Biochemist: The target is a bacterial isopropylmalate/homocitrate/citramalate synthase: MKGVEIVKAYYNSFNQKDWQGMLDLLDENIRHESNQGDVRVGKEKFTAFLQKMDESYEETLTDMVFLAEETGTRVAVEFVVNGIYKKGEEGLPEAHGQTYVLPAGAFLEVKDGKITRVTTYYNLTLWIELVSK

The starting minibinder is: SREELIRRYEELLRELKRRYGERFSDVILAFERLLRRYRDSEEMLRRFIRFLERFLKYAEEVEFDPV

Co-folded model of the target and the binder:
Amino acid sequence: MKGVEIVKAYYNSFNQKDWQGMLDLLDENIRHESNQGDVRVGKEKFTAFLQKMDESYEETLTDMVFLAEETGTRVAVEFVVNGIYKKGEEGLPEAHGQTYVLPAGAFLEVKDGKITRVTTYYNLTLWIELVSK
Amino acid sequence: SREELIRRYEELLRELKRRYGERFSDVILAFERLLRRYRDSEEMLRRFIRFLERFLKYAEEVEFDPV
């Protein structure tokens, strides 16, 4: 379960807002896939995502369940996002500190002790509803 | 009026479908579901309309990255 241990460290760093701790676990060419199917490659783009995350949101993941296939190369995670939308982004709703509780999940690939892919999924309709209230 | 808000909402959805129907099909579906759920709430309709207007203005730049 070597990959699971790395993925647990990654999401624990997320919950501590330890962005550098997350980046240290990523492959240099990390493939980051959004819920909408956009693909961003490399730590530079991932750092930009984390900067936006830090500025616009405050999220803590709970109820995490980690699953891996026999080799530990592919990992799936179920969790609940407990978030605060604290700063508006262009094209998104105005932020006034709305809270949301959002079931979500991720699929990750791990190679040579580094995460090589993160693909995150959640219910977009629900998120829009929660942050629009 | 609520009916005016629904007409505006549907107009914005048609424009979004026309300009971005393939790229943002999930966003379009989300707002269709929200219209059905909230068609009796003028306040929520106004909030979604503001979202749709901002989304259309900045659509080429929007990323949904809350997680």

Structural biologist: All structures and binding effects here are computed predictions, not measurements.

Biochemist: Gain, loss or no change from the binder edits Leu34→Met + Arg37→Trp + Tyr38→Arg + Arg54→Lys?

Structural biologist: A large predicted loss. Originally, binder Leu34, Arg37 and Tyr38, on helix 2, converge on target Glu129 through packing, a salt bridge and a hydrogen bond, respectively. Binder Arg54, on helix 3, hydrogen-bonds to the target's backbone. The variant cannot be placed reliably, so the cause is unclear. The starting design remains the parent, the best so far.

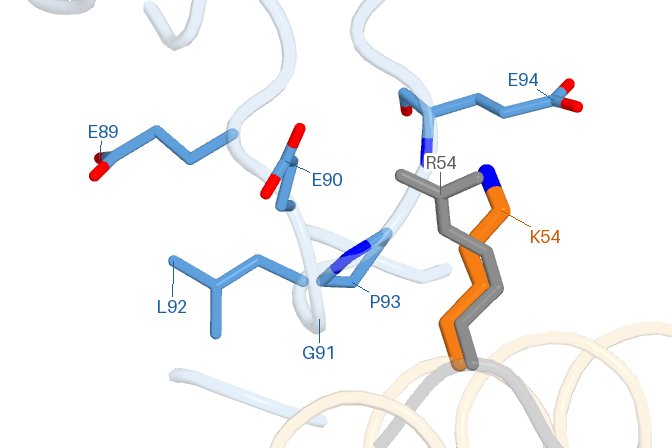
Arg54→Lys is overlaid on the parent's pose, with the old side chain gray, the new one orange and target residues Glu89 to Glu94 blue. Here and below, any dashes link polar atoms that lie close in one sampled model; the discussion ignores those that don't recur across predictions.

Biochemist: Does Leu34→Ser + Tyr38→Arg + Glu61→Phe + Phe64→Tyr hurt binding?

Structural biologist: Yes, predicted binding suffers badly. In the parent's tail loop, Phe64 nestles against target Gln36, Leu92, Leu124 and Trp127. Replacing binder Glu61 might relieve repulsion from target Glu90, but no trustworthy structure emerges to separate the effects.

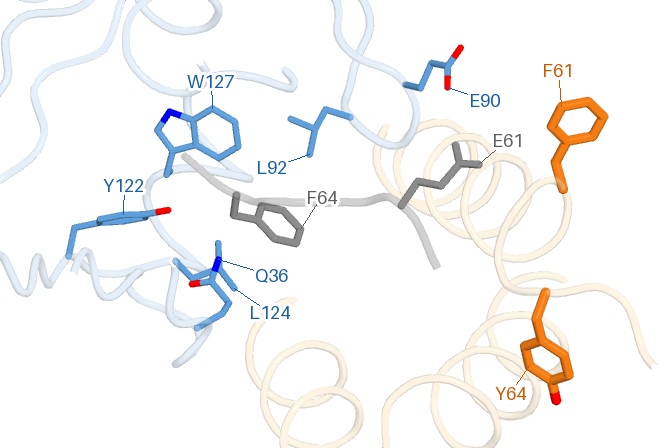
Phe64→Tyr + Glu61→Phe is overlaid on the parent's pose near target Glu90, Leu92 and Trp127.

Biochemist: Your verdict on Val27→Leu + Phe48→Ile + Arg54→Gln + Phe64→Tyr: help, hindrance or neither?

Structural biologist: A major hindrance, as modelled. Binder Leu27 gains packing against target Leu124 and Ile128, but Ile48 only grazes target Ser132, Gln54 loses the hydrogen bonds to target Glu89 and Leu92, and Tyr64 loses target Trp127. Any of these losses could contribute.

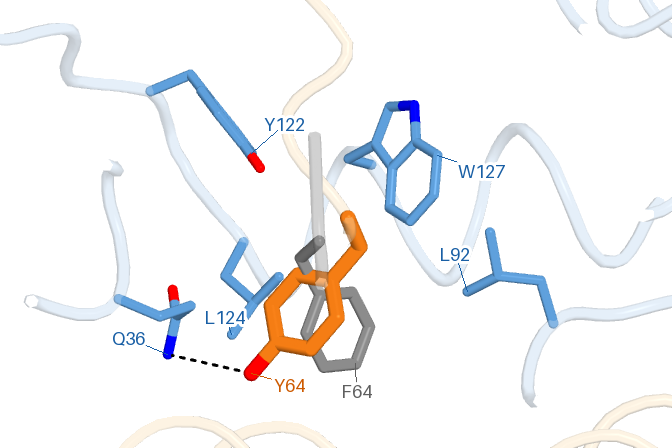
Phe64→Tyr is shown with target Gln36, Leu92, Leu124 and Trp127.

Biochemist: Is Arg37→Met + Phe64→Glu likely to be harmful?

Structural biologist: Yes, it is predicted to be very harmful. Methionine cannot keep the salt bridge to target Glu129, and glutamate brings charge to a largely hydrophobic patch. That is chemical inference, since the variant's placement is uncertain.

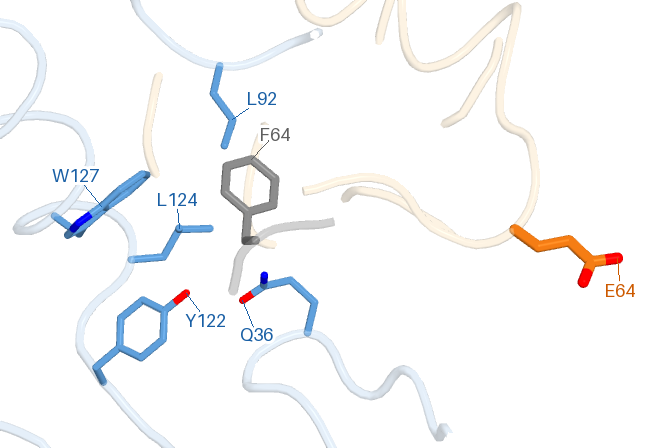
Phe64→Glu is superimposed on the parent's pose beside target Leu92, Leu124 and Trp127.

Biochemist: Does Arg37→Ile + Phe48→Tyr undermine what the parent does well?

Structural biologist: Yes, severely, in the prediction. Binder Tyr48 still rests against target Ser132, but Ile37 gives up the salt bridge to target Glu129. Elsewhere, binder Arg47 loses its hydrogen bond to target Lys133, and binder Phe64 leaves target Trp127, so the damage may extend beyond the edited sites.

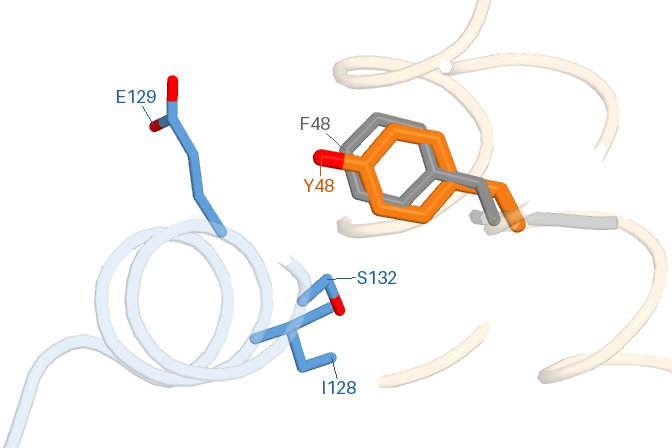
Phe48→Tyr appears beside target Ile128, Glu129 and Ser132.

Biochemist: Gain, loss or no change from Ala30→Ser + Tyr58→Ile + Phe64→Tyr + Val67→Gly?

Structural biologist: A large computed loss. The parent's Ala30 meets target Thr125, its Tyr58 lies against target Glu90 and Gly91, and its Val67 touches target Phe79, Val81 and Thr120. Glycine removes that last side chain, but this step yields no dependable pose and isolates no edit.

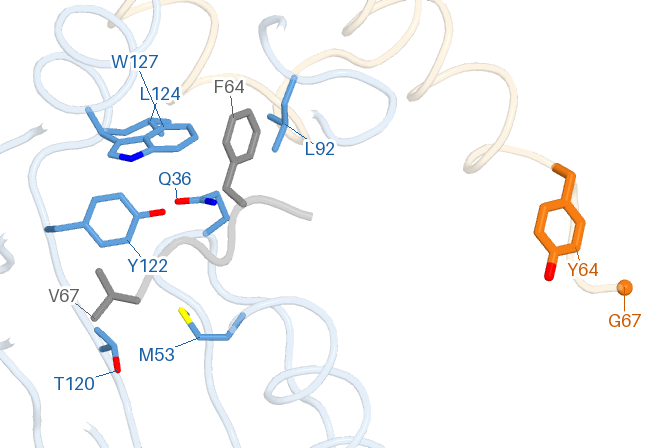
Phe64→Tyr + Val67→Gly is overlaid on the parent's pose near target Leu92, Thr120 and Trp127.

Biochemist: Does Asp26→Val + Val67→Trp hurt binding?

Structural biologist: Yes, predicted binding weakens. Binder Trp67 reaches target Phe14, Leu61 and Tyr122 and hydrogen-bonds to target His32 and Glu59. However, binder position 26 loosens against target Leu124, and binder Phe64 loses its backbone hydrogen bond to target Tyr122. A bulky residue's new contacts may come at its neighbours' expense.

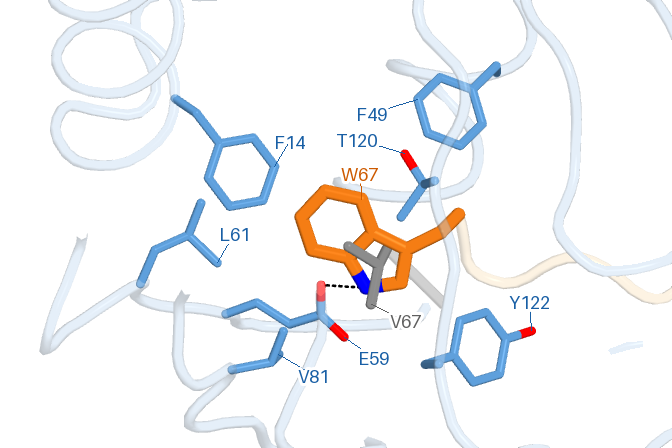
Val67→Trp is shown among target Phe14, Glu59, Leu61 and Tyr122.

Biochemist: Is Phe51→Asp + Asp65→Trp a help, a hindrance or neither?

Structural biologist: A predicted help, and both edits enter the parent. In the binder's tail, Trp65 trades a salt bridge with target Arg40 for broad packing across target strand residues His32, Glu33, Ser34, Asp38 and Arg40. On binder helix 3, Asp51 gives up target Leu92 and Ile128 but hydrogen-bonds to the backbone of target Glu94, despite their like charges. Either edit could supply the benefit.

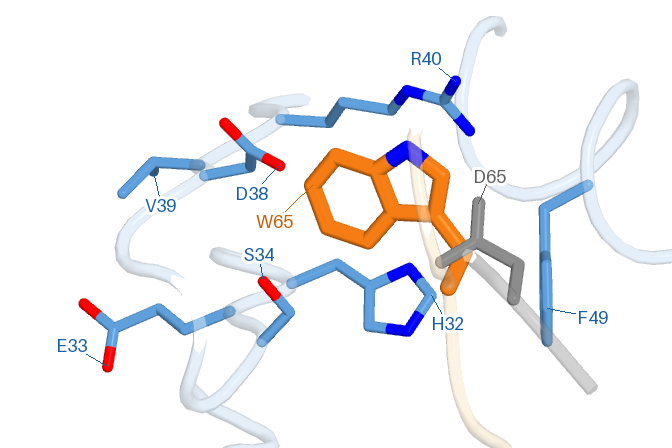
Asp65→Trp is shown with target His32, Ser34, Arg40 and Phe49.

Biochemist: Is Arg33→Leu likely to be harmful?

Structural biologist: Yes, it is expected to weaken binding. In this parent, Arg33 on helix 2 both touches target Glu129 and forms a salt bridge with it. Leucine keeps only the packing, which suggests that the charge pairing matters.

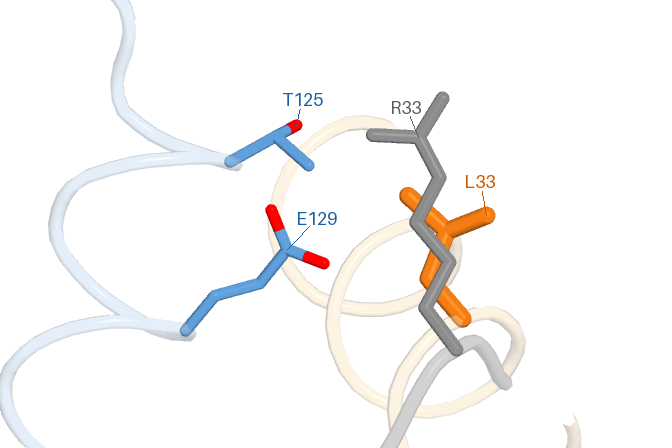
Arg33→Leu appears beside target Thr125 and Glu129.

Biochemist: Does Ala30→Val + Met44→Leu undermine the parent?

Structural biologist: Yes, modelled binding falls. Binder Leu44 keeps the contact with target Lys133, and binder Val30 adds target Glu129, but binder Asp26 and Leu29 lose their hold around target Leu124 and Thr125. Perhaps the branched valine keeps helix 2 from seating closely, though this step does not test it alone.

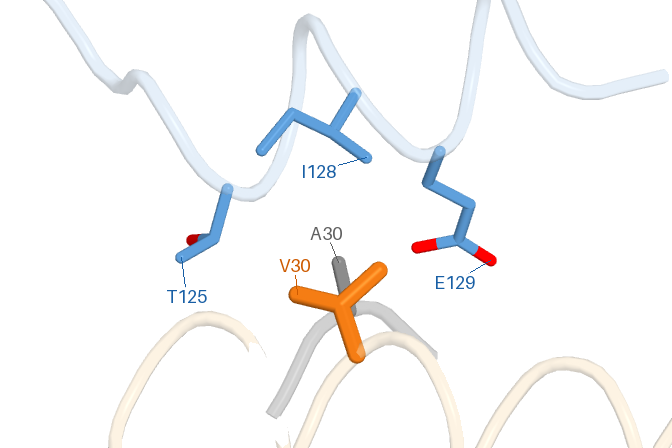
Ala30→Val is shown against target Thr125, Ile128 and Glu129.

Biochemist: Gain, loss or no change from Leu34→Tyr + Phe64→Gln?

Structural biologist: A steep predicted loss. The parent's Leu34 touches target Glu129, while its Phe64 lies among target Leu92, Leu124, Trp127 and Ile128. Polar glutamine probably suits that greasy patch poorly, and tyrosine may crowd the helix, but the variant's geometry is unresolved.

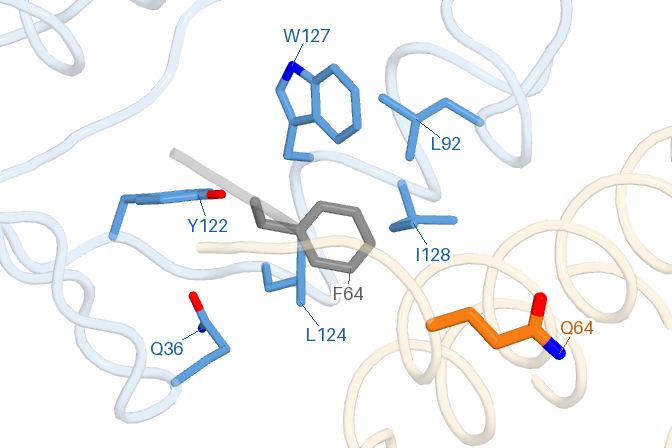
Phe64→Gln is superimposed on the parent's pose among target Leu92, Leu124, Trp127 and Ile128.

Biochemist: Does Ala30→Ser + Arg50→Asn + Val62→Leu + Phe64→Met hurt binding?

Structural biologist: Yes, greatly, by prediction. Asparagine cannot preserve binder Arg50's salt bridge to target Glu94. The other edits alter residues that fit against target Gly91, Leu92 and the helix around target Ile128. Without a credible pose, I cannot say which contacts survive.

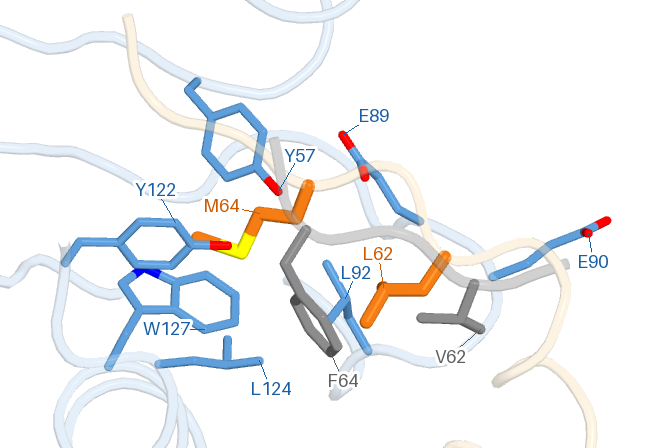
Phe64→Met + Val62→Leu appears with target Glu90, Leu92, Tyr122 and Trp127.

Biochemist: What is your verdict on Ala30→Tyr + Arg33→Lys?

Structural biologist: A serious hindrance to predicted binding. Binder Ala30 sits against target Thr125 and Ile128, where a tyrosine ring may not fit. Lysine keeps the charge that pairs with target Glu129 but has a shorter reach. Both explanations are tentative, because the variant has no well-defined placement.

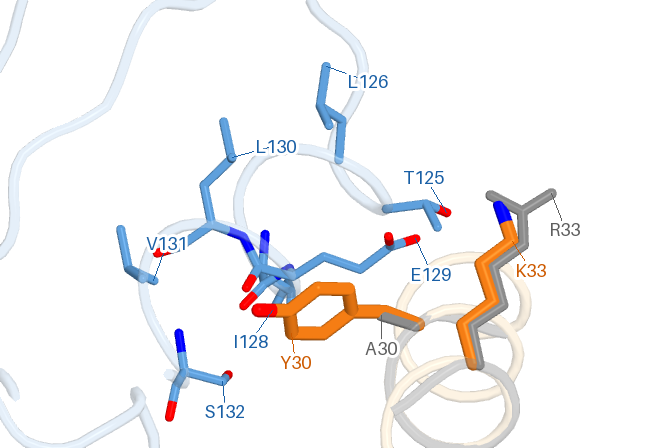
Ala30→Tyr + Arg33→Lys is overlaid on the parent's pose along target Thr125 to Ser132.

Biochemist: Is Phe48→Ala likely to be harmful?

Structural biologist: No, it is predicted to be beneficial, and it joins the parent. This helix 3 position stops touching target Ser132, while binder Leu34 now packs against that serine and binder Tyr38 hydrogen-bonds to its backbone. Some packing against target Ile128 and Lys133 disappears. Removing the ring plausibly lets helix 2 settle more favourably.

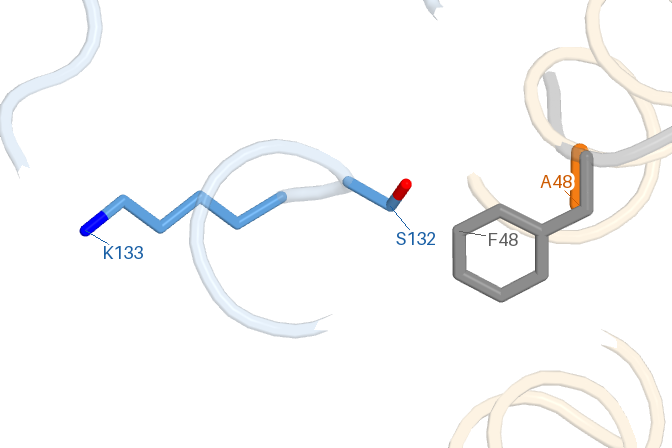
Phe48→Ala is shown near target Ser132 and Lys133.

Biochemist: Does Phe31→Tyr + Ile49→Leu + Lys57→Glu + Pro66→Arg undermine the parent's strengths?

Structural biologist: No, it builds on them in the prediction, and all four edits carry forward. Binder Pro66 only packs against target His32, Ser34 and Thr120. Arginine there forms a salt bridge with target Glu59, makes a backbone hydrogen bond to target His32 and lies along target Thr120 and Tyr122. Binder Tyr31 picks up target Ile128, while binder positions 49 and 57 make no lasting contact. The arginine is an appealing explanation, but it is not tested alone.

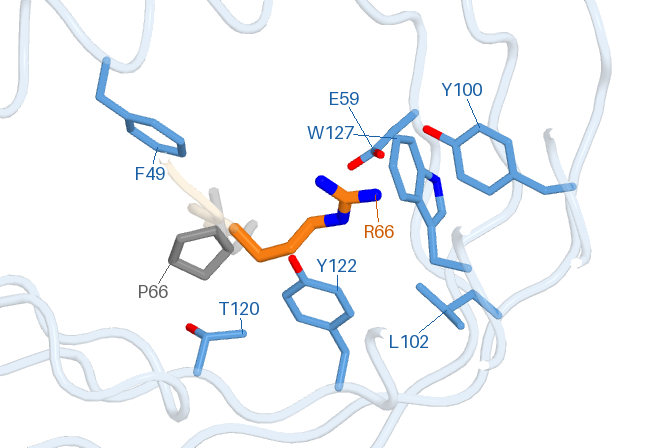
Pro66→Arg appears among target Glu59, Thr120 and Tyr122.

Biochemist: Gain, loss or no change from Arg37→Lys + Glu63→Lys + Trp65→Phe + Arg66→Glu?

Structural biologist: Essentially no predicted change, so the parent stays. Binder positions 37 and 63 lose their salt bridges to target Glu129 and Arg40. The tail rearranges: binder Phe65 moves to target Tyr57, Glu59, Tyr122 and Trp127, while binder Glu66 pairs with target Arg40. The aromatic and charged residues roughly swap sites, which may offset the losses.

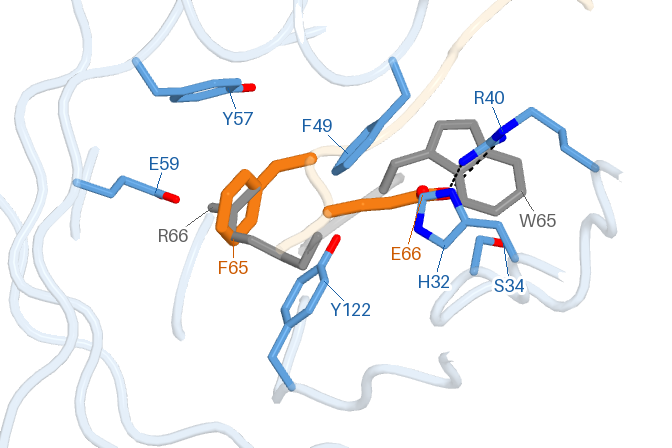
Trp65→Phe + Arg66→Glu is shown with target Arg40, Tyr57, Glu59 and Tyr122.

Biochemist: Does Lys17→Gln + Phe64→Tyr hurt binding?

Structural biologist: No, computed binding is about the same, and neither edit is kept. Binder position 17, on helix 1, has no stable contact either way. Binder Tyr64 meets target Gln36, Leu92 and Leu124 just as phenylalanine does, so the added hydroxyl seems tolerated here.

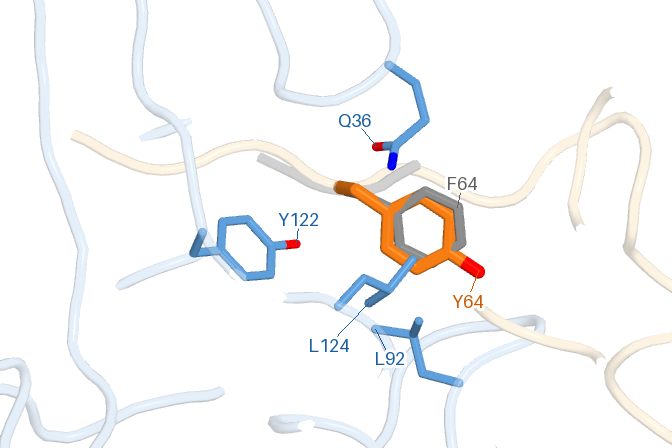
Phe64→Tyr appears beside target Gln36, Leu92, Tyr122 and Leu124.

Biochemist: Would you call Leu29→Glu + Phe64→Tyr a help, a hindrance or neither?

Structural biologist: A large predicted hindrance. Binder position 29 stops packing against target Thr125, binder Asp26 loses its contacts with target Leu124 and Thr125, and binder Tyr64 leaves target Leu92. Since the previous step tolerates the tyrosine, suspicion falls on the glutamate, which puts charge where leucine offers a nonpolar surface.

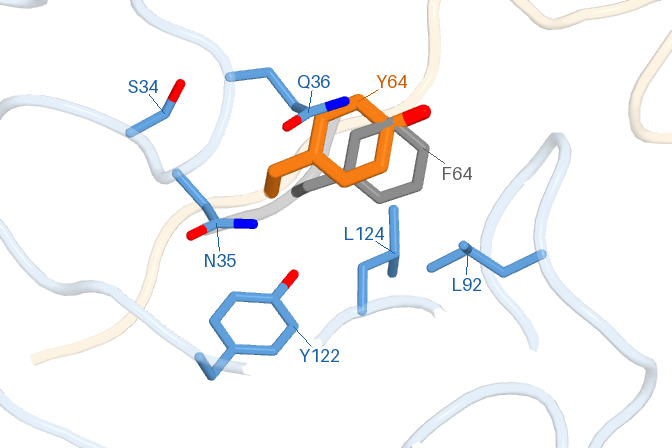
Phe64→Tyr is shown with target Ser34, Gln36, Leu92 and Leu124.

Biochemist: Which design comes out best overall?

Structural biologist: The one carrying Phe31→Tyr + Phe48→Ala + Ile49→Leu + Phe51→Asp + Lys57→Glu + Asp65→Trp + Pro66→Arg. Its interface is confidently modelled, and it is predicted to bind far better than the start: SREELIRRYEELLRELKRRYGERFSDVILAYERLLRRYRDSEEMLRRALRDLERFLEYAEEVEFWRV

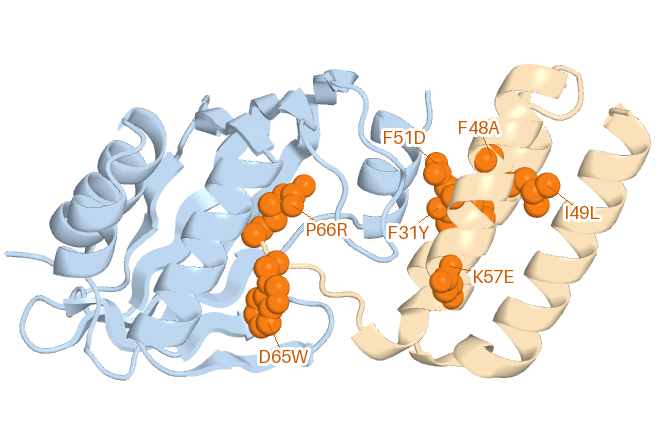
The final complex has the target in pale blue, the binder in pale orange and side chains that differ from the start as orange spheres.

Biochemist: What does this target want from a binder?

Structural biologist: The predictions favour a helix seated closely along target Leu124 to Ser132. On the binder, that means a small Ala30, a nonpolar Leu29 against target Thr125, and arginines at 33 and 37 facing target Glu129, with the clearest evidence for Arg33. On binder helix 3, alanine does better than phenylalanine at 48, while Arg50 and Asp51 make polar contacts with the target loop at Glu94.

In the binder's tail, they favour an aromatic ring at 64 against target Leu92 and Leu124, tryptophan at 65 across the target's strands, and arginine at 66 beside target Glu59. The last two arrive with other edits, and a rearranged aromatic and charged pair fares similarly. The designs predicted to bind worse suggest avoiding bulk at binder position 30, an acid at 29, nonaromatic residues at 64, and uncompensated loss of the positive charges around target Glu129.